The binder covered a stretch of β-sheet and its neighboring loops and helices on a DUF2958 domain-containing protein from the Terrabacteria group. This surface mixed aromatic and aliphatic side chains with several glutamates.

Target sequence: MKPEKRETQHPEPLLDQASRERLPKLYSNEKIGLNALAQVKLFSPSSNWTWYASEASAAMNDGTYKSLNEVDANDPNIQDVIFFGLVNGFELELGYFSLLELEGIGGGLQIPIERDRHFTPTTLHDLQDKHRNERAGGDE

Starting 65-residue minibinder: MARRGYVLVFVRVPDDPDDDHFNVRIFAIGDDDGDPPPLDDEQWERALDRADRLIRFLREARRER

Predicted structure:
Amino acid sequence: MKPEKRETQHPEPLLDQASRERLPKLYSNEKIGLNALAQVKLFSPSSNWTWYASEASAAMNDGTYKSLNEVDANDPNIQDVIFFGLVNGFELELGYFSLLELEGIGGGLQIPIERDRHFTPTTLHDLQDKHRNERAGGDE
Amino acid sequence: MARRGYVLVFVRVPDDPDDDHFNVRIFAIGDDDGDPPPLDDEQWERALDRADRLIRFLREARRER
Repeated sequence: MKPEKRETQHPEPLLDQASRERLPKLYSNEKIGLNALAQVKLFSPSSNWTWYASEASAAMNDGTYKSLNEVDANDPNIQDVIFFGLVNGFELELGYFSLLELEGIGGGLQIPIERDRHFTPTTLHDLQDKHRNERAGGDE
Repeated sequence: MARRGYVLVFVRVPDDPDDDHFNVRIFAIGDDDGDPPPLDDEQWERALDRADRLIRFLREARRER
């Protein structure tokens, strides 16, 4: 299903070219685990939800998966982009999530998900520590 | 004003040797003003479709890794 284009819907893309070039394919960081660098931070302005991505692959219409460096961001054969990373939501969890799903937030009265343009690549481990301390009320 | 919230699906992966549980998470997320309303049938079907697509993508991506 393709969303119909609206006059007011020209948001900044969640992934810019630099972000796409920094994200290696899914499973690339398997051997280094939590020492992998999150390259991208996405967040909800209307909630506490934050998504950090350390890996991504483009799922193509022909059933193949490609590095984001191997495809044009506007390639109509891209079905979705799947990330791996850290999600700070109701709980703090590692996992896989969809770019198409995140881009779908913000229609109508919803506030869109945004990319943190000031995010400096940070290891998944350090991000876990940061959020675990905040959740535990470390300085309370 | 209509309540603002959204439904998220993601696949959780264990990060601890003692935690071997894989989970598919489906969340209804409210805004700052309160809990989201319960999902209606249409929202449930869309959430289940998204979960199915994500699982399918992961299975295919793993096969090709």

The binder's first strand paired with the target's backbone at Leu94 and Tyr96, its second strand lay against target Trp49 and Phe90, and its helix covered target Tyr65 and Ile82. All structures and outcomes here came from computation, with no affinity measured. Each candidate was compared with the parent sequence, meaning the best design up to that point.

## Candidate 1: Glu60Asp

When Glu60Asp was modeled, the stability of the complex was essentially unaffected. Glu60, in the binder's helix, had packed against target Tyr65, whereas the shorter aspartate only grazed Tyr65 and Gly63. The extra reach of glutamate apparently contributed little, and the parent sequence stayed as it was.

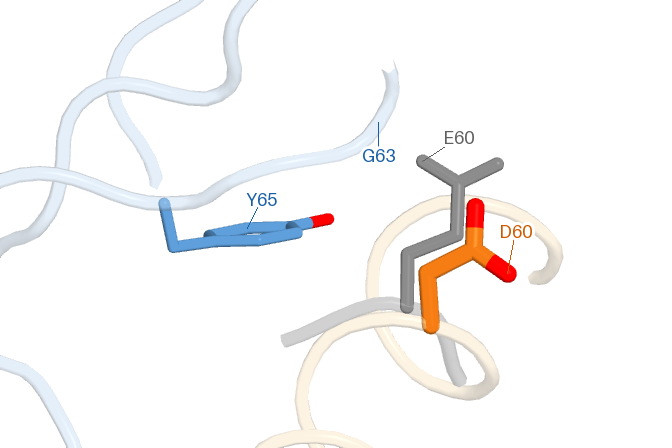
Glu60Asp beside target Gly63 and Tyr65, with the old side chain in gray, the new one in orange and target residues in blue. Each close-up shows one of several predicted models, with close polar atoms joined by dashes; a bond that most other predictions lack is treated as absent in the text.

## Candidate 2: Leu54Ala and Arg56Lys

With Leu54Ala and Arg56Lys, predicted binding was diminished. In the binder's helix, Leu54 had rested on target Ile82, while Arg56 had only brushed target Tyr65. Alanine removes most of a hydrophobic side chain, which may have mattered more than exchanging one positive residue for another. However, the variant could not be placed reliably on the target, and the two edits were not separated.

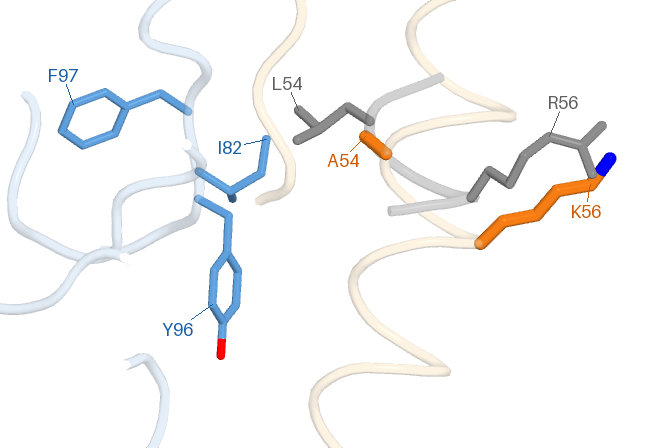
Leu54Ala and Arg56Lys, with target Ile82, Tyr96 and Phe97.

## Candidate 3: Val13Pro and Ala61Pro

The predicted affinity of the Val13Pro and Ala61Pro variant came out behind that of the parent sequence. Val13, just past the binder's first strand, had packed on target Phe84 and Tyr96 and shared a backbone hydrogen bond with Leu94. The binder's helical Ala61 had touched target Tyr65. Proline lacks an amide hydrogen and restricts the backbone, so it could have disturbed either site, but no dependable pose emerged to show which.

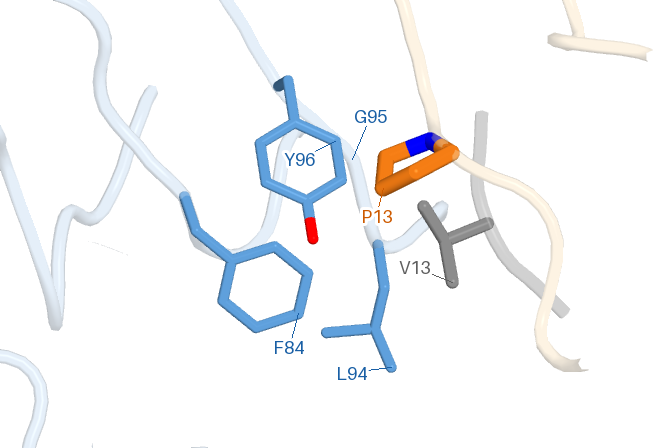
Val13Pro, with the variant laid onto the earlier design's pose, near target Phe84, Leu94, Gly95 and Tyr96.

## Candidate 4: Leu54Phe and Ala61Glu

The computed effect of Leu54Phe with Ala61Glu was unfavorable. These helix edits put a rigid ring where leucine had met target Ile82, and a charge where alanine had met target Tyr65. Crowding or the cost of burying a carboxylate could have been responsible, though the variant's placement was too uncertain to tell.

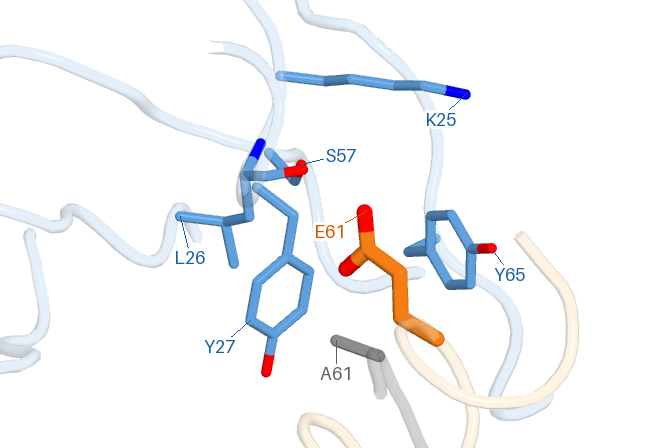
Ala61Glu, with target Lys25, Leu26, Tyr27, Ser57 and Tyr65.

## Candidate 5: Phe10Tyr

Modeling Phe10Tyr stabilized the complex by a large margin. Phe10, in the binder's first strand, had packed on target Val87, Glu93, Gly95, Tyr96 and Phe97. Tyrosine kept Val87, Glu93 and Phe97, exchanged the others for Trp49, and formed a hydrogen bond to Glu93. The site seemed to suit a ring with a polar tip, able to serve both hydrophobic neighbors and a carboxylate. This candidate became the parent sequence.

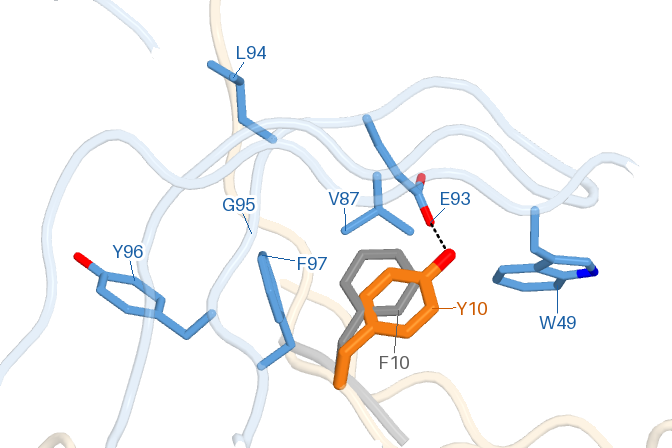
Phe10Tyr among target Trp49, Val87, Glu93, Leu94, Gly95, Tyr96 and Phe97.

## Candidate 6: Leu58Trp

Leu58Trp diminished the predicted binding. Like leucine, tryptophan at this helix position packed on target Tyr96, and it added a hydrogen bond to target Tyr27. Other contacts were reshuffled, with binder Val13 leaving target Phe84 and binder Phe57 leaving target Asp80. The bulky indole may have cost more in fit than its hydrogen bond returned.

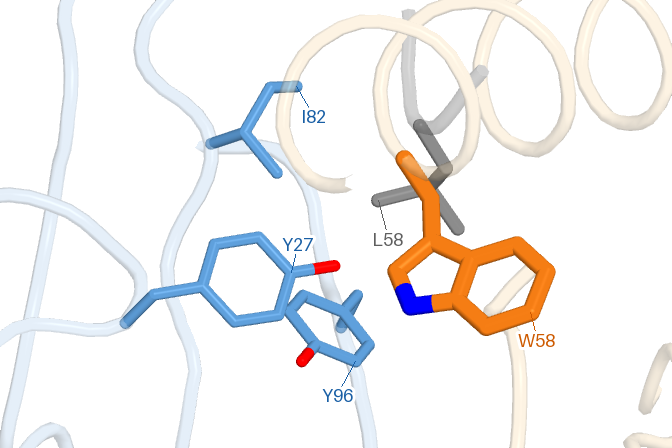
Leu58Trp, with target Tyr27, Ile82 and Tyr96.

## Candidate 7: Val11Leu and Leu58Phe

Set against the parent sequence, the Val11Leu and Leu58Phe variant came out far behind in predicted affinity. Leu11 preserved the binder strand's backbone hydrogen bond with target Tyr96, and Phe58 added target Tyr27 to its packing on Tyr96. However, binder Asp15 lost its contacts with target Leu94, Gln128 and Arg132. Enlarging two side chains near Tyr96 may have displaced that loop, although neither edit could be blamed alone.

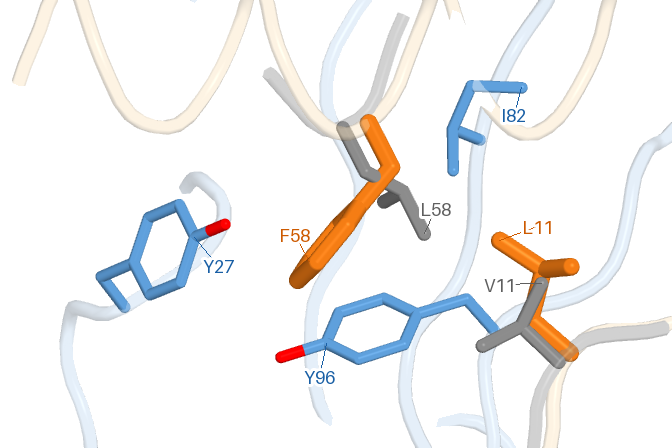
Leu58Phe and Val11Leu, with target Tyr27, Ile82 and Tyr96.

## Candidate 8: Leu8Ser and Glu60Ile

Together, Leu8Ser and Glu60Ile had an unfavorable effect on modeled binding. Leu8, in the binder's first strand, had packed on target Trp49 and Trp51. Serine kept Trp49 and hydrogen-bonded to target Glu101, but lost Trp51. In the helix, Ile60 touched target Gly63, giving up the packing and hydrogen bond that Glu60 had made with Tyr65 in this parent sequence. Either reduced cover of the tryptophans or a looser hold on Tyr65 could explain the result.

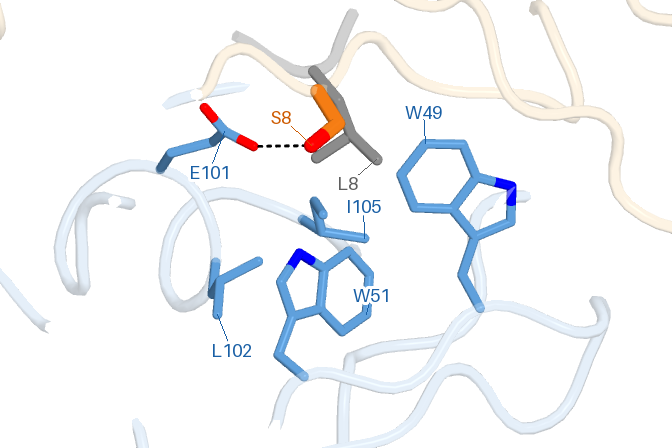
Leu8Ser, with target Trp49, Trp51, Glu101, Leu102 and Ile105.

## Candidate 9: Val11Pro

When Val11Pro was modeled, the complex was strongly destabilized. Proline packed on target Tyr96 but did not keep valine's backbone hydrogen bond with it. The pose shifted, and binder Leu8 came away from target Trp49 and Trp51 as binder Tyr6 moved onto them. Since proline has no amide hydrogen to donate, broken strand pairing was the likely cause.

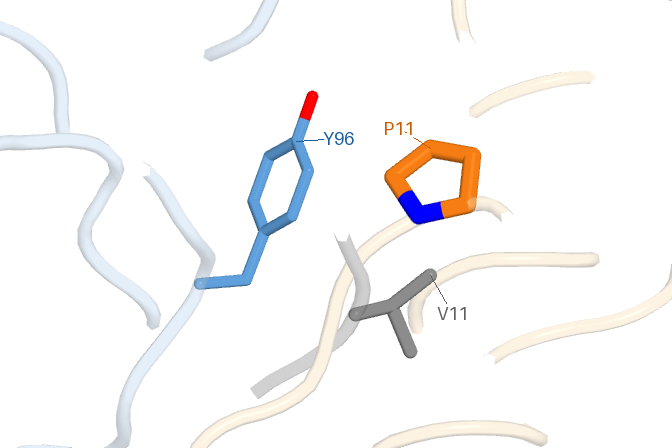
Val11Pro beside target Tyr96, with the old binder laid onto the new pose.

## Candidate 10: Arg25His

With Arg25His, computed binding was greatly diminished. Arg25 had reached from the binder's second strand to form a salt bridge with target Glu93. Histidine, shorter and mostly neutral, hardly met that glutamate, and binder Val13 and Asp15 also lost target contacts. The position appeared to need both length and positive charge.

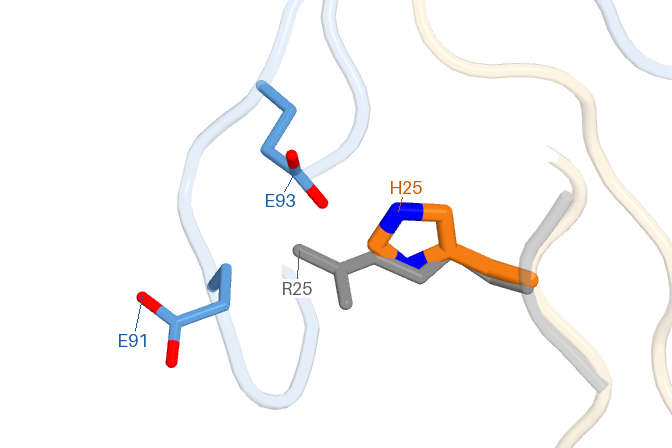
Arg25His, with target Glu91 and Glu93.

## Candidate 11: Phe27Tyr and Asp35Ala

The Phe27Tyr and Asp35Ala variant came out about even in predicted affinity. Either ring at position 27, in the binder's second strand, packed on target Trp49 and Phe90, and loop position 35 made no lasting target contact before or after. The similar contacts fitted the similar outcome, and neither edit was carried forward from this candidate.

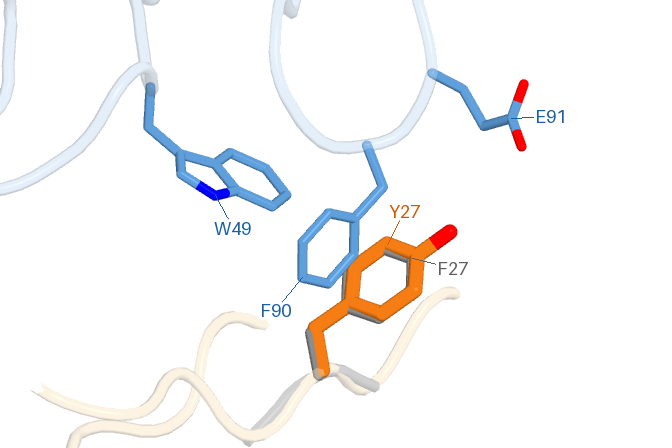
Phe27Tyr, with target Trp49, Phe90 and Glu91.

## Candidate 12: Arg4Gly and Phe27Tyr

The predicted effect of Arg4Gly with Phe27Tyr was favorable. Binder Tyr27 again kept phenylalanine's packing on target Trp49 and Phe90. In the binder's N-terminal loop, Arg4 had held no stable contact in the parent sequence, and glycine only skimmed target Leu109 and Gln110. The previous candidate hinted that Arg4Gly made the difference, perhaps through flexibility, but it was never tested alone and the contacts explained little. Both edits entered the parent sequence.

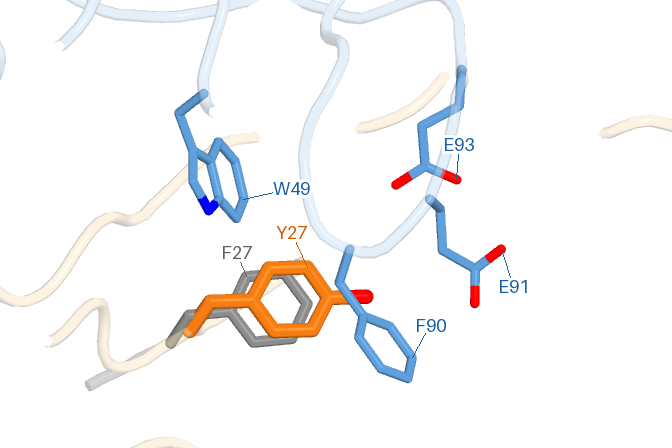
Phe27Tyr, with target Trp49, Phe90, Glu91 and Glu93.

## Candidate 13: Tyr10Ile

Modeling Tyr10Ile destabilized the complex. Isoleucine still packed on target Val87 and Glu93, but lost Trp49, Phe97 and the hydrogen bond to Glu93. Binder Tyr27 formed its own hydrogen bond to that glutamate, evidently without making up the loss. A branched aliphatic side chain seemed too short for this strand position, as well as lacking the hydroxyl.

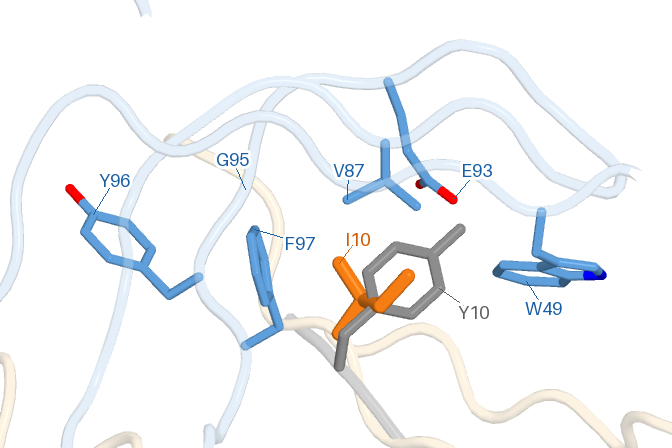
Tyr10Ile among target Trp49, Val87, Glu93, Gly95, Tyr96 and Phe97.

## Candidate 14: Asp31Ser and Ala61Val

Asp31Ser with Ala61Val enhanced the predicted binding. Binder loop position 31 stayed marginal, trading a faint contact with target Ser46 for faint ones with Trp49 and Phe90. In the helix, Val61 reached target Leu26 and Tyr27 as well as Tyr65, which alanine had already touched. The pose shifted: binder Ile29 gained target Trp51 and Ile105, while binder Gly5 lost its backbone hydrogen bond to target Gln110. Fuller hydrophobic packing by valine was a plausible contributor, though it was not isolated. Both edits were carried forward.

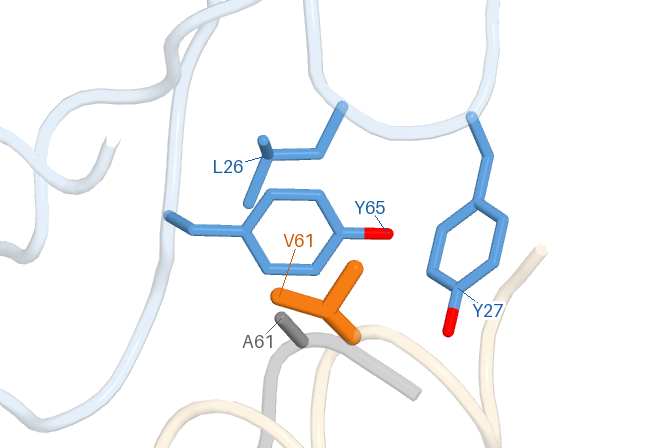
Ala61Val, with target Leu26, Tyr27 and Tyr65.

## Candidate 15: Tyr6His

In predicted affinity, the Tyr6His variant fell far behind the parent sequence. Tyr6, in the binder's N-terminal loop, had packed on target Gln110, whereas histidine lay against Ile105. Binder Ile29 lost Ile105, and binder Arg25 no longer packed on target Glu93. The smaller, more polar ring may have unsettled this edge, but with contacts also gained elsewhere, the size of the drop was not well explained.

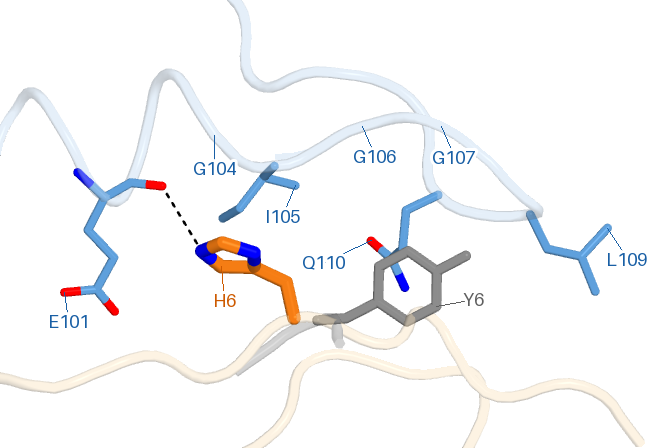
Tyr6His, with target Glu101, Ile105, Leu109 and Gln110 among the residues drawn.

## Candidate 16: Tyr6His and Pro36Arg

Tyr6His combined with Pro36Arg had an unfavorable computed effect. His6 again left target Gln110 for Ile105. Farther along the binder, loop residue Pro36 had made no consistent contact, and arginine just reached target Phe90. The loss was smaller than with Tyr6His alone, so Arg36 may have compensated in part, although so faint a contact did not show how.

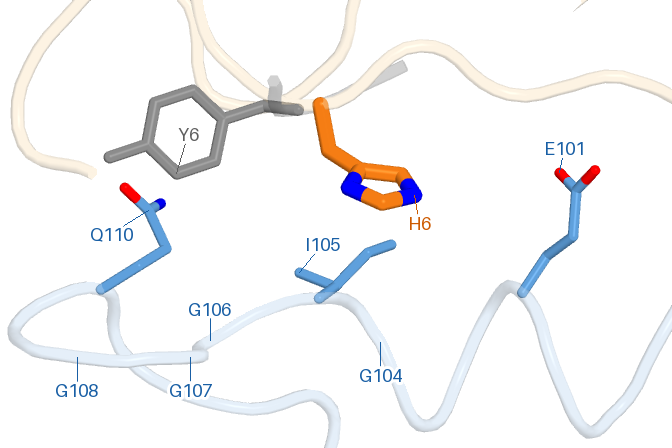
Tyr6His, with target Glu101, Ile105 and Gln110 among the residues drawn.

## Candidate 17: Tyr10Ile and Pro36Arg

When Tyr10Ile and Pro36Arg were modeled together, the complex was destabilized. Binder Ile10 lacked tyrosine's packing on target Phe97 and its hydrogen bond to Glu93, while position 36 remained without a regular partner. Binder Arg25 also lost its salt bridge to Glu93, and binder Val13 its backbone hydrogen bond with target Leu94. This agreed with the earlier Tyr10Ile result and suggested that tyrosine helped organize its surroundings.

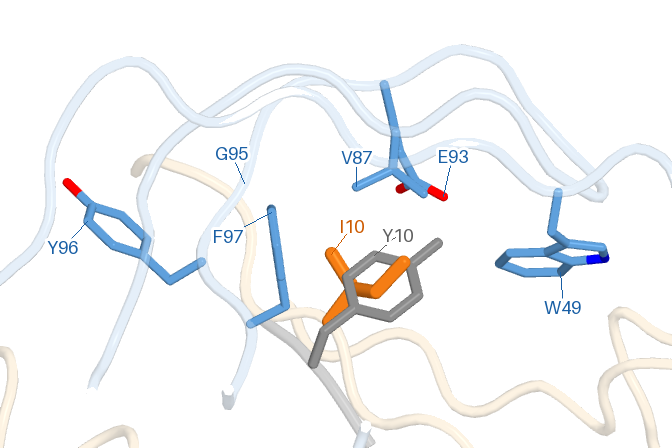
Tyr10Ile near target Trp49, Val87, Glu93, Gly95, Tyr96 and Phe97.

## The resulting design

Candidate 14 was the best overall, carrying Arg4Gly, Phe10Tyr, Phe27Tyr, Asp31Ser and Ala61Val. Its interface was modeled with confidence, and its predicted binding was far better than that of the starting design.

Final sequence: MARGGYVLVYVRVPDDPDDDHFNVRIYAIGSDDGDPPPLDDEQWERALDRADRLIRFLREVRRER

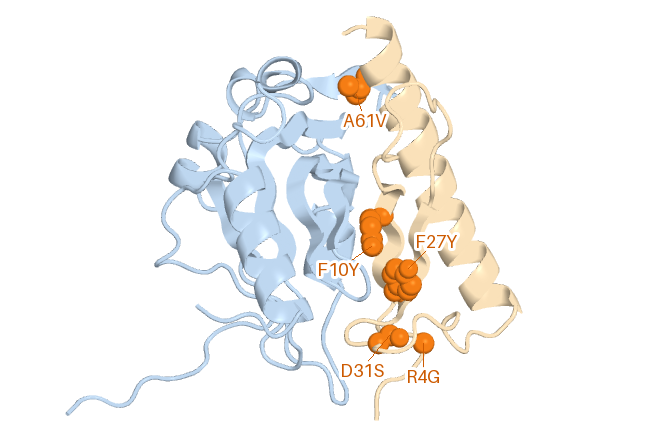
The whole final complex, with the target in pale blue, the binder in pale orange and side chains that differ from the start as orange spheres.

The predictions favored a binder that paired its backbone with target Leu94 and Tyr96 through Val13 and Val11, and surrounded target Glu93 with Tyr10, Arg12 and Arg25. The clearest preferences were a hydroxyl-bearing ring at binder position 10, a long positive side chain at 25, and tyrosine over histidine at 6. Either phenylalanine or tyrosine at 27 could cover target Trp49 and Phe90.

With less certainty, because most of the evidence came from paired edits, they favored moderately sized hydrophobic side chains on the binder: Leu8 against target Trp51, Leu54 against Ile82, Leu58 against Tyr96, and Val61 against Leu26, Tyr27 and Tyr65. The changes they argued against were proline in the paired strand, bulky rings at binder position 58, and anything that loosened the hold on target Glu93.